Q: What is the target here?

A: A DUF3883 domain-containing protein; the chain shown may be only one domain of it.

Target sequence: SENESNFGFPDYETRKKIEDAAVAYVRQHYQGLGYRVDSKETQNVGYDLEVADSSTGEIVGRVEVKGTSQQVPAFYITRNERSSAQVLDAWKLAIVTNAIDEPTMQILSADEMEAAFEFTEIAWRCLPR

Q: And the binder begins as this antibody Fv, a VH paired with a VL, numbered straight along each chain:

Starting design: VH: EVQLQQSGPELVKPGASVKMSCKASGYTIDKSFLHWVKQKPGQGLEWIGYIYASFGLIKYNEKFKGKATLTSDKSSSTAYMELSSLTSEDSAVYYCARLDDEDYWGQGTLVTVSA VL: DIVMTQSPATLSVTPGDRVSLSCRASQSIYNRLHWYRQKSHESPRLLIKYASTLVSGIPSRFSGSGSGSDFTLSINSVEPEDVGVYYCQNSLGGLATFGSGTKLEIK

Where does it sit?

A: On a patch built from strand residues Lys92 and Met105 to Leu108, helix residues including Gln86, Asp111, Glu112, Ala115 and Ala116, and nearby loops with Pro73 and Ser109. The patch mixes greasy surface with charge. Structures and binding changes alike are computed by a model, not measured, so whether any of these designs really binds is unknown.

Q: What holds the starting design there?

A: In the model, mostly VH. Phe33 lies against target Leu108, Glu112 and Ala115; Tyr52 hydrogen-bonds to Gln106 and covers Leu108 and Ala116; Ser54 also hydrogen-bonds to Gln106. Phe55 covers Pro73, Ala116 and Phe117, Leu57 touches Ala116, and Asp101 pairs with Lys92. From VL, Arg32 forms a salt bridge with Asp111 and hydrogen-bonds to Gln86, while Gly93 hydrogen-bonds to Asp111 through its backbone.

Q: Take the first mutant, with two replacements in CDR-H2, VH S54N and F55L. True or false: relative to the running best, here the start, it is predicted to favor binding to the target.

A: False; predicted binding is about unchanged, and the start remains the running best. Asn54 keeps the hydrogen bond to target Gln106 and adds contact with it. Leu55 still covers Pro73, Ala116 and Phe117, as Phe55 did. Presumably one greasy side chain stands in for another.

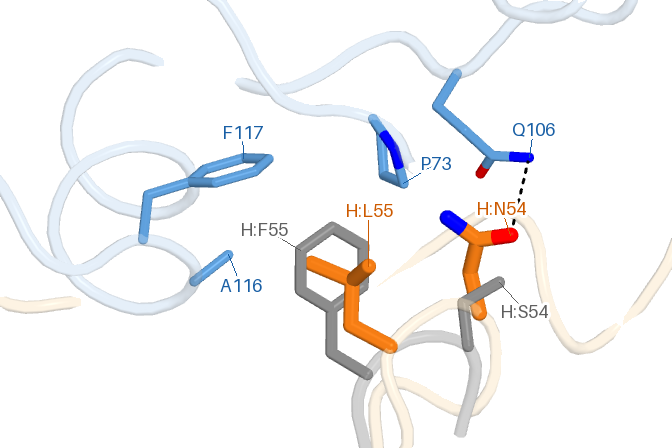
VH S54N and F55L near target residues Pro73, Gln106, Ala116 and Phe117, with the old side chains gray, the new ones orange and the target's residues blue. The close-ups each come from a single predicted structure, whose polar contacts are dashed; the description keeps to bonds found in a majority of the models.

Q: Next, VH K31L in CDR-H1 with F55E in CDR-H2. Real talk, is this pair bad news for predicted binding?

A: Yes, predicted binding suffers, and the start stays the running best. Leu31 keeps Lys31's contact with target Gln106 and adds Thr104. Glu55 holds only Phe117, losing Pro73 and Ala116. A charged side chain probably suits that greasy spot poorly, though this mutant alone can't separate the two replacements.

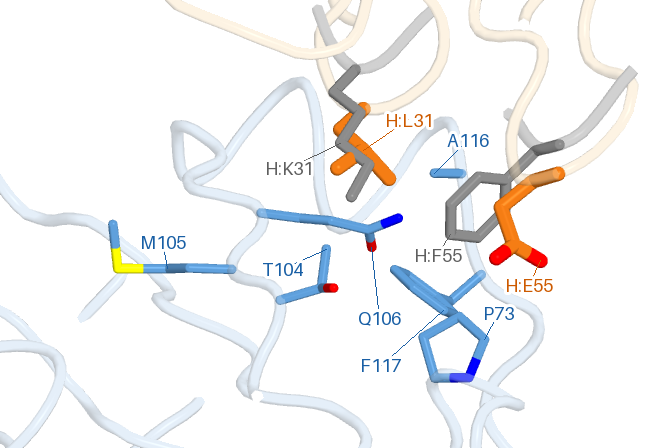
VH K31L and F55E beside target residues Pro73, Thr104, Met105, Gln106, Ala116 and Phe117.

Q: Now VH F33P in CDR-H1 and Y50S in CDR-H2. Does the pair impair binding to the target, as predicted?

A: Yes, predicted binding is impaired, and the running best doesn't change. Pro33 keeps target Leu108 and Glu112 but loses Ala115, and Ser50 gives up Tyr50's slight touch on that same alanine. Lys31's side chain also leaves Gln106. New contacts appear, including a hydrogen bond from His35 to Glu112, yet they don't make up the difference. The likely cost is lost aromatic surface, at one position or both.

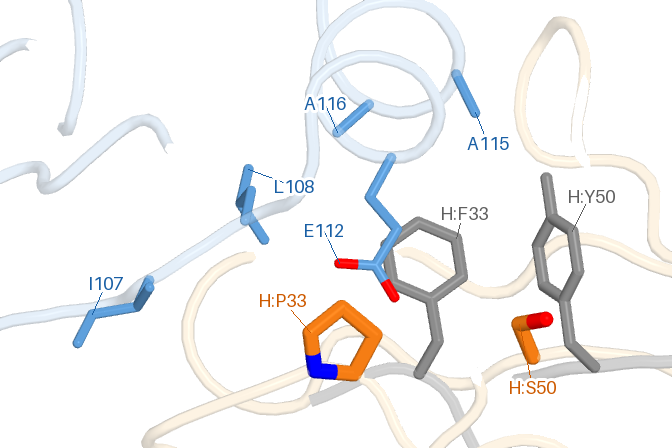
VH F33P and Y50S near target residues Ile107, Leu108, Glu112, Ala115 and Ala116.

Q: VH K31L again, now with D103N in CDR-H3. True or false: relative to the running best, this mutant is predicted to favor binding.

A: True. Predicted binding improves, and both replacements carry forward in a new running best. Leu31 touches target Thr104 as well as Gln106, where Lys31 had only Gln106. Residue 103 has no steady target contact before or after. Leu31's wider contact may explain the gain, but D103N can't be ruled out. K31L's presence here also makes F55E the likelier culprit in the earlier pairing.

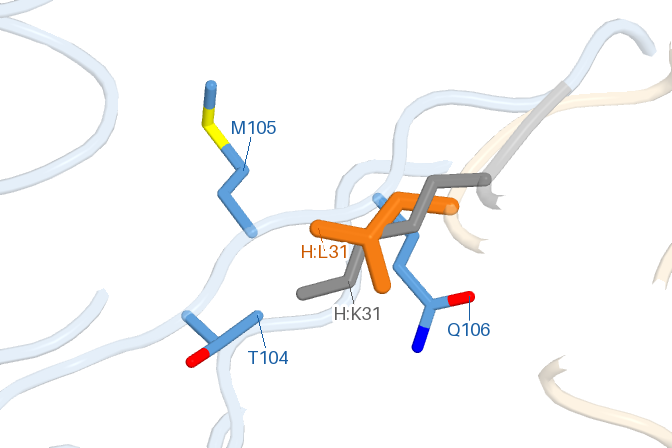
VH K31L beside target residues Thr104, Met105 and Gln106.

Q: On that background, VH L57V in CDR-H2 and VL L92K in CDR-L3. Real talk, is that bad news for predicted binding?

A: No, it's neutral news: predicted binding holds about level, and the running best stays. Val57 only grazes target Ala115 and Ala116, where Leu57 sat firmly on Ala116; valine is simply smaller. VH Phe33 now reaches Leu108 and Ala116, which may compensate. VL residue 92 makes only slight contact with Asp111 either way.

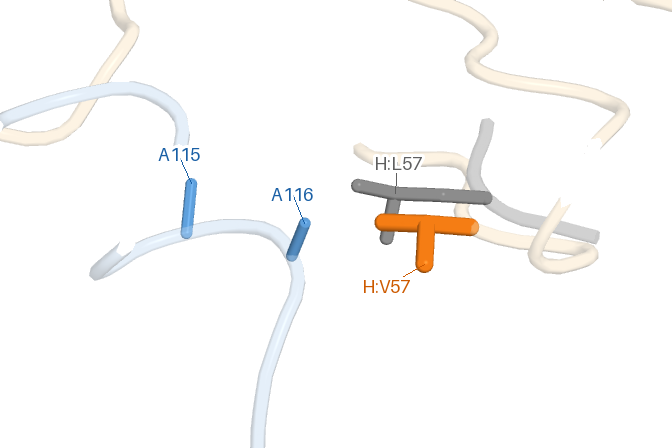
VH L57V near target residues Ala115 and Ala116.

Q: VH F55N in CDR-H2 with VL G93K in CDR-L3. Does this mutant impair predicted binding?

A: Yes, predicted binding is impaired, and the running best is kept. Asn55 swaps Phe55's cover over target Pro73, Ala116 and Phe117 for a hydrogen bond to Ala116's backbone. Ser54 loses its hydrogen bond to Gln106, and Leu31 loses Thr104. Lys93 keeps the backbone hydrogen bond to Asp111. A polar side chain probably repays too little of the lost greasy contact at 55, but the two replacements aren't separated here.

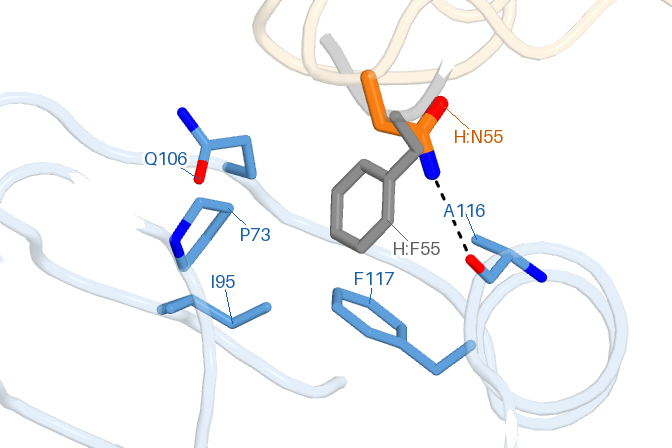
VH F55N beside target residues Pro73, Ile95, Gln106, Ala116 and Phe117.

Q: VH F55R in CDR-H2 and VL G94K in CDR-L3: true or false, relative to the running best, they are predicted to favor binding.

A: False; they are predicted to disfavor it strongly, and the running best stands. The model can't place this mutant reliably, so there are no new contacts to read. What is at stake is Phe55's cover over target Pro73, Ala116 and Phe117, plus VL Gly94's faint touch on Asp111. A positive charge at 55 is a plausible problem, but Lys94 came along with it.

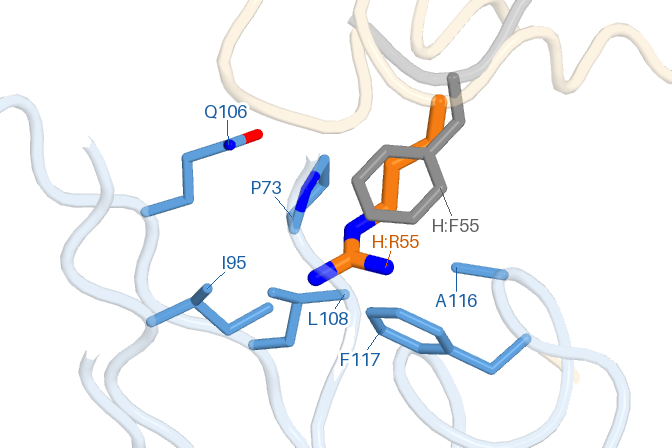
VH F55R laid onto the earlier design's pose, with target residues Pro73, Ile95, Gln106, Leu108, Ala116 and Phe117.

Q: One replacement alone, VH F55M. Real talk, is it bad news for predicted binding?

A: No, neutral news: predicted binding is about the same, and Phe55 stays in the running best. Met55 covers the same target residues, Pro73, Ala116 and Phe117, and VH Phe33 gains contact with Ala116. The site seems to accept a flexible greasy side chain as readily as an aromatic one.

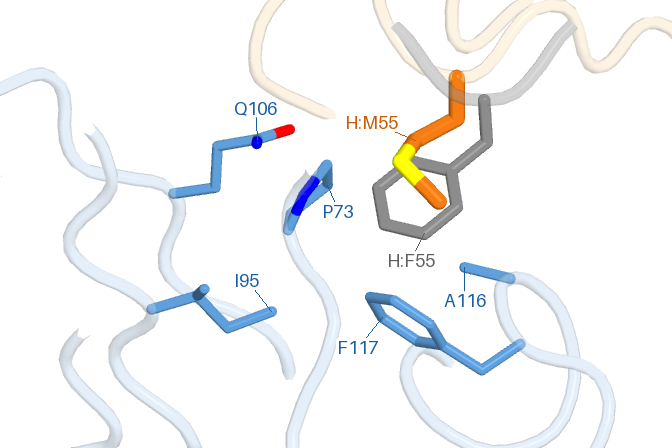
VH F55M near target residues Pro73, Ile95, Gln106, Ala116 and Phe117.

Q: VH F55I in CDR-H2 with D101Y in CDR-H3. Does the pair impair predicted binding of this binder to the target?

A: No, it is predicted to improve binding, and both replacements enter the new running best. Ile55 keeps target Pro73 and Ala116 but drops Phe117. Asp101 loses its salt bridge with Lys92, while Tyr101 lies against both Lys92 and Ile107. Phe33 also gains Leu108 and Ala116. Tyr101's broader surface may outweigh the lost charge pairing, though the gain belongs to the pair.

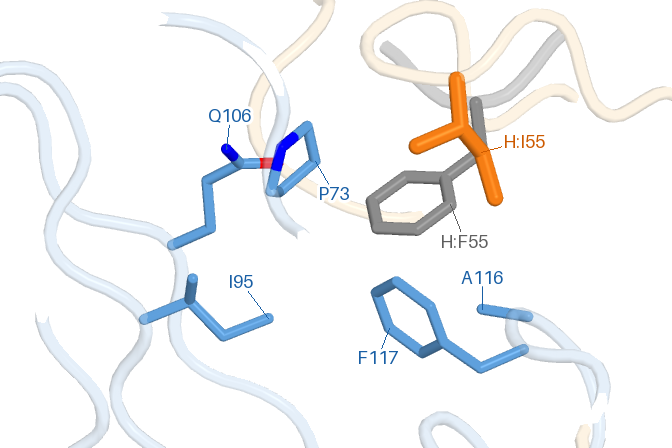
VH F55I beside target residues Pro73, Ile95, Gln106, Ala116 and Phe117.

Q: From there, VH L57I in CDR-H2 and Y101F in CDR-H3. True or false: relative to the running best, this mutant is predicted to favor binding.

A: False; predicted binding is essentially unaffected, and Leu57 and Tyr101 remain. Ile57 holds target Ala116 just as Leu57 did. Phe101 keeps Lys92 and Ile107 and adds Leu108 and Ser109, while Phe33 loses Leu108. The aromatic ring at 101 is kept, which probably matters more here than tyrosine's hydroxyl.

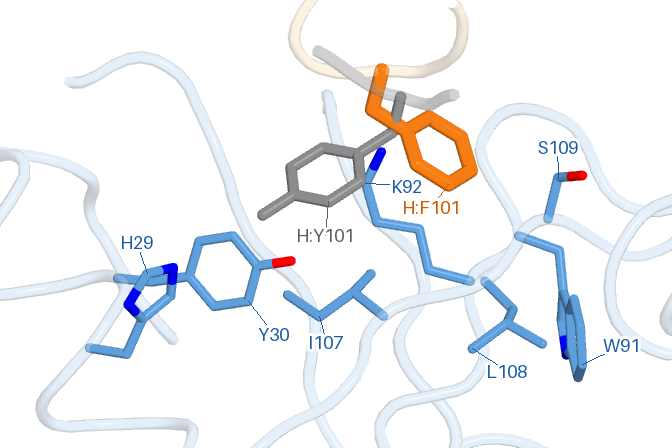
VH Y101F near target residues His29, Tyr30, Trp91, Lys92, Ile107, Leu108 and Ser109.

Q: VL G93S in CDR-L3, by itself. Real talk, is it bad news for predicted binding?

A: No, it's neutral, and Gly93 stays in the running best. The contact with target Asp111 is a hydrogen bond from the binder's backbone, and Ser93 still makes it. The added side chain brings no new contact.

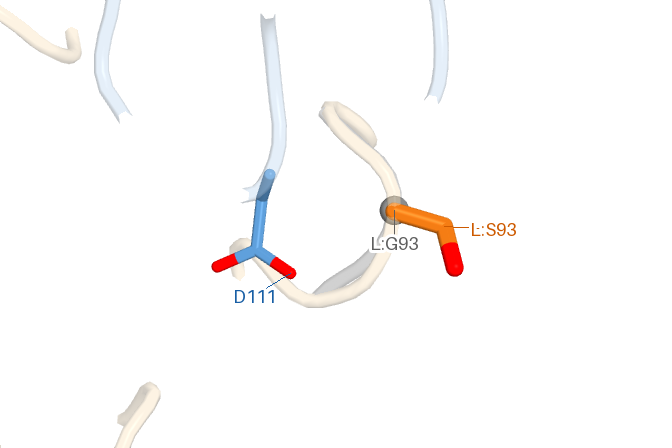
VL G93S beside target residue Asp111.

Q: VH L31I in CDR-H1 and S54D in CDR-H2. Does this mutant impair predicted binding?

A: Yes, predicted binding is badly impaired, and the running best is unchanged. Ile31 loses Leu31's contacts with target Thr104 and Gln106. Asp54 keeps the hydrogen bond to Gln106 and even adds contact there, yet the whole pose shifts. The contacts show the lost hold at 31, but not which replacement causes the shift.

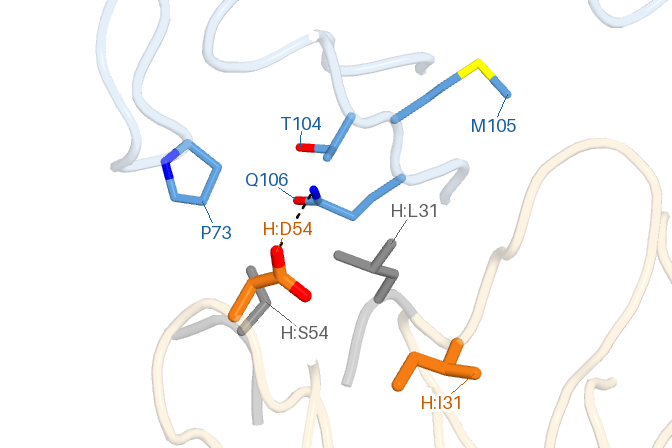
VH L31I and S54D near target residues Pro73, Thr104, Met105 and Gln106.

Q: VH Y52F in CDR-H2 with D100N in CDR-H3. True or false: relative to the running best, the pair is predicted to favor binding.

A: False; it is predicted to disfavor binding, and the running best stays. Phe52 still covers target Leu108 and Ala116 but loses Tyr52's hydrogen bond to Gln106. Asp100 sits against Glu112, a like charge; Asn100 removes that clash but barely meets Glu112. The missing hydrogen bond is a reasonable suspect, though the pair isn't split.

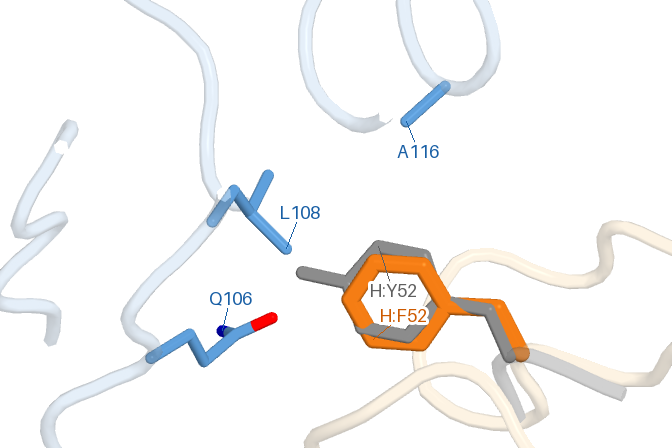
VH Y52F beside target residues Gln106, Leu108 and Ala116.

Q: VL G93K, this time alone. Real talk, bad news for predicted binding?

A: No, neutral again, with Gly93 retained. Lys93 keeps the backbone hydrogen bond to target Asp111, and its long side chain adds no steady contact. This also points to F55N as the likelier cause of the earlier loss alongside G93K, although the background has changed since.

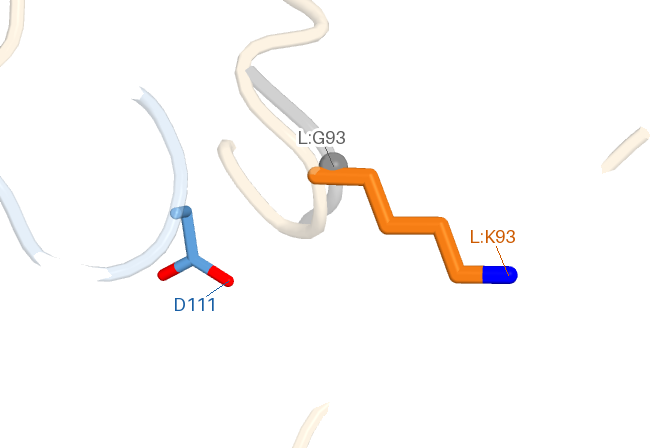
VL G93K near target residue Asp111.

Q: Two CDR-H2 replacements, VH Y52L and S54W. Does this mutant impair predicted binding?

A: Yes, severely, by the model's prediction, and the running best holds. Leu52 loses the hydrogen bond to target Gln106 and the cover over Leu108, barely meeting Ala116. Trp54 gains Pro73, Ile95, Gln106 and Phe117 but gives up Ser54's hydrogen bond. Ile55 loses Pro73 and Leu57 loses Ala116, so the bulky tryptophan may be crowding its neighbors.

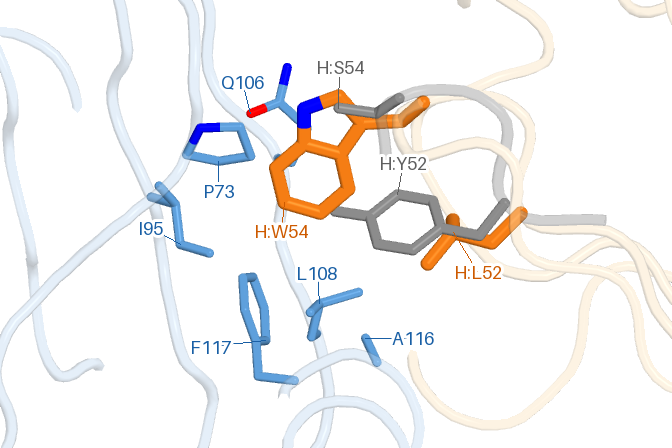
VH Y52L and S54W beside target residues Pro73, Ile95, Gln106, Leu108, Ala116 and Phe117.

Q: VH F33H in CDR-H1, on its own. True or false: relative to the running best, it is predicted to favor binding.

A: False; it is predicted to disfavor binding strongly, and Phe33 stays. Phe33 touches target Leu108, Glu112, Ala115 and Ala116. With His33 the model finds no reliable placement, so its contacts can't be compared. Histidine is aromatic too, so its greater polarity is the likelier problem.

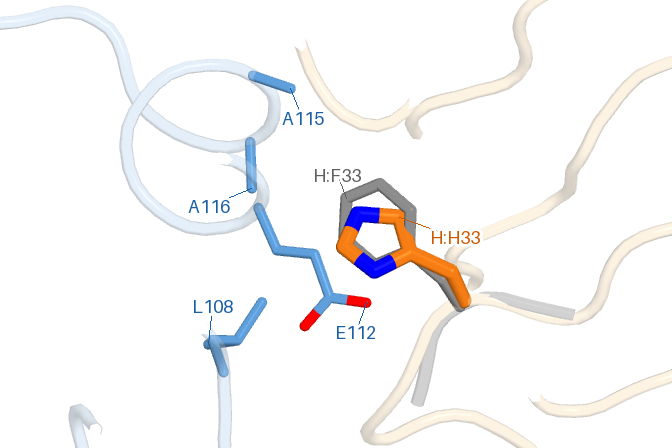
VH F33H laid onto the earlier design's pose, with target residues Leu108, Glu112, Ala115 and Ala116.

Q: VH D100S in CDR-H3, also alone. Real talk, is it bad news for predicted binding?

A: No, good news: predicted binding rises, and Ser100 joins the running best. Asp100 placed a negative charge near target Glu112, also negative. Ser100 hydrogen-bonds to Glu112 instead, so a likely repulsion gives way to an attraction.

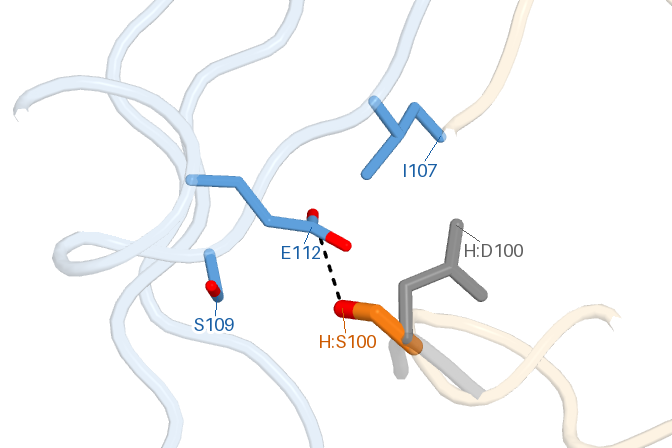
VH D100S near target residues Ile107, Ser109 and Glu112.

Q: Which design stands at the end?

A: That last mutant is the overall best. It carries VH K31L, F55I, D100S, D101Y and D103N, with VL unchanged, and its predicted binding is far better than the start's.

Final design: VH: EVQLQQSGPELVKPGASVKMSCKASGYTIDLSFLHWVKQKPGQGLEWIGYIYASIGLIKYNEKFKGKATLTSDKSSSTAYMELSSLTSEDSAVYYCARLSYENYWGQGTLVTVSA VL: DIVMTQSPATLSVTPGDRVSLSCRASQSIYNRLHWYRQKSHESPRLLIKYASTLVSGIPSRFSGSGSGSDFTLSINSVEPEDVGVYYCQNSLGGLATFGSGTKLEIK

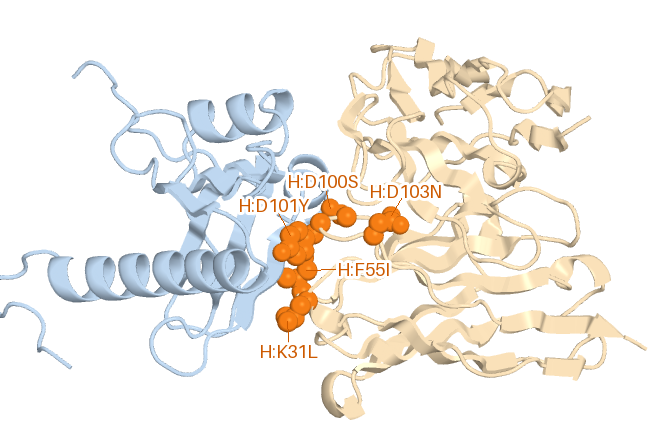
The whole final complex, with the target pale blue, the binder pale orange, and the side chains that differ from the start as orange spheres.

Q: So what does this target want from a binder?

A: The predictions favor a greasy, aromatic-rich VH surface with a few well-placed polar contacts. VH 33 wants phenylalanine against Leu108, Glu112 and Ala116; histidine alone fares far worse, and proline does worse in a pair. VH 52 seems to want tyrosine, which combines greasy cover with a hydrogen bond to Gln106, though both of its replacements came with others.

Q: And the rest of CDR-H1 and CDR-H2?

A: VH 55 wants an uncharged, greasy side chain over Pro73 and Ala116: Phe, Leu, Met and Ile all serve, while every mutant with Glu, Asn or Arg there does worse. VH 57 accepts Leu, Ile or Val against Ala116. Leucine looks useful at VH 31, beside Gln106. At VH 54, small serine hydrogen-bonds to Gln106 and asparagine seems tolerated; the mutants with Asp or Trp fare far worse, each with a second replacement.

Q: And CDR-H3 and VL?

A: VH 100 favors a small, uncharged polar side chain facing Glu112, with serine the clearest case; avoid a negative charge there. VH 101 suits an aromatic ring against Lys92 and Ile107. VL 93 tolerates Gly, Ser or Lys because its backbone makes the contact with Asp111. VL Arg32 pairs with Asp111 throughout the designs that hold their pose, but it is never varied, so its importance is only an expectation.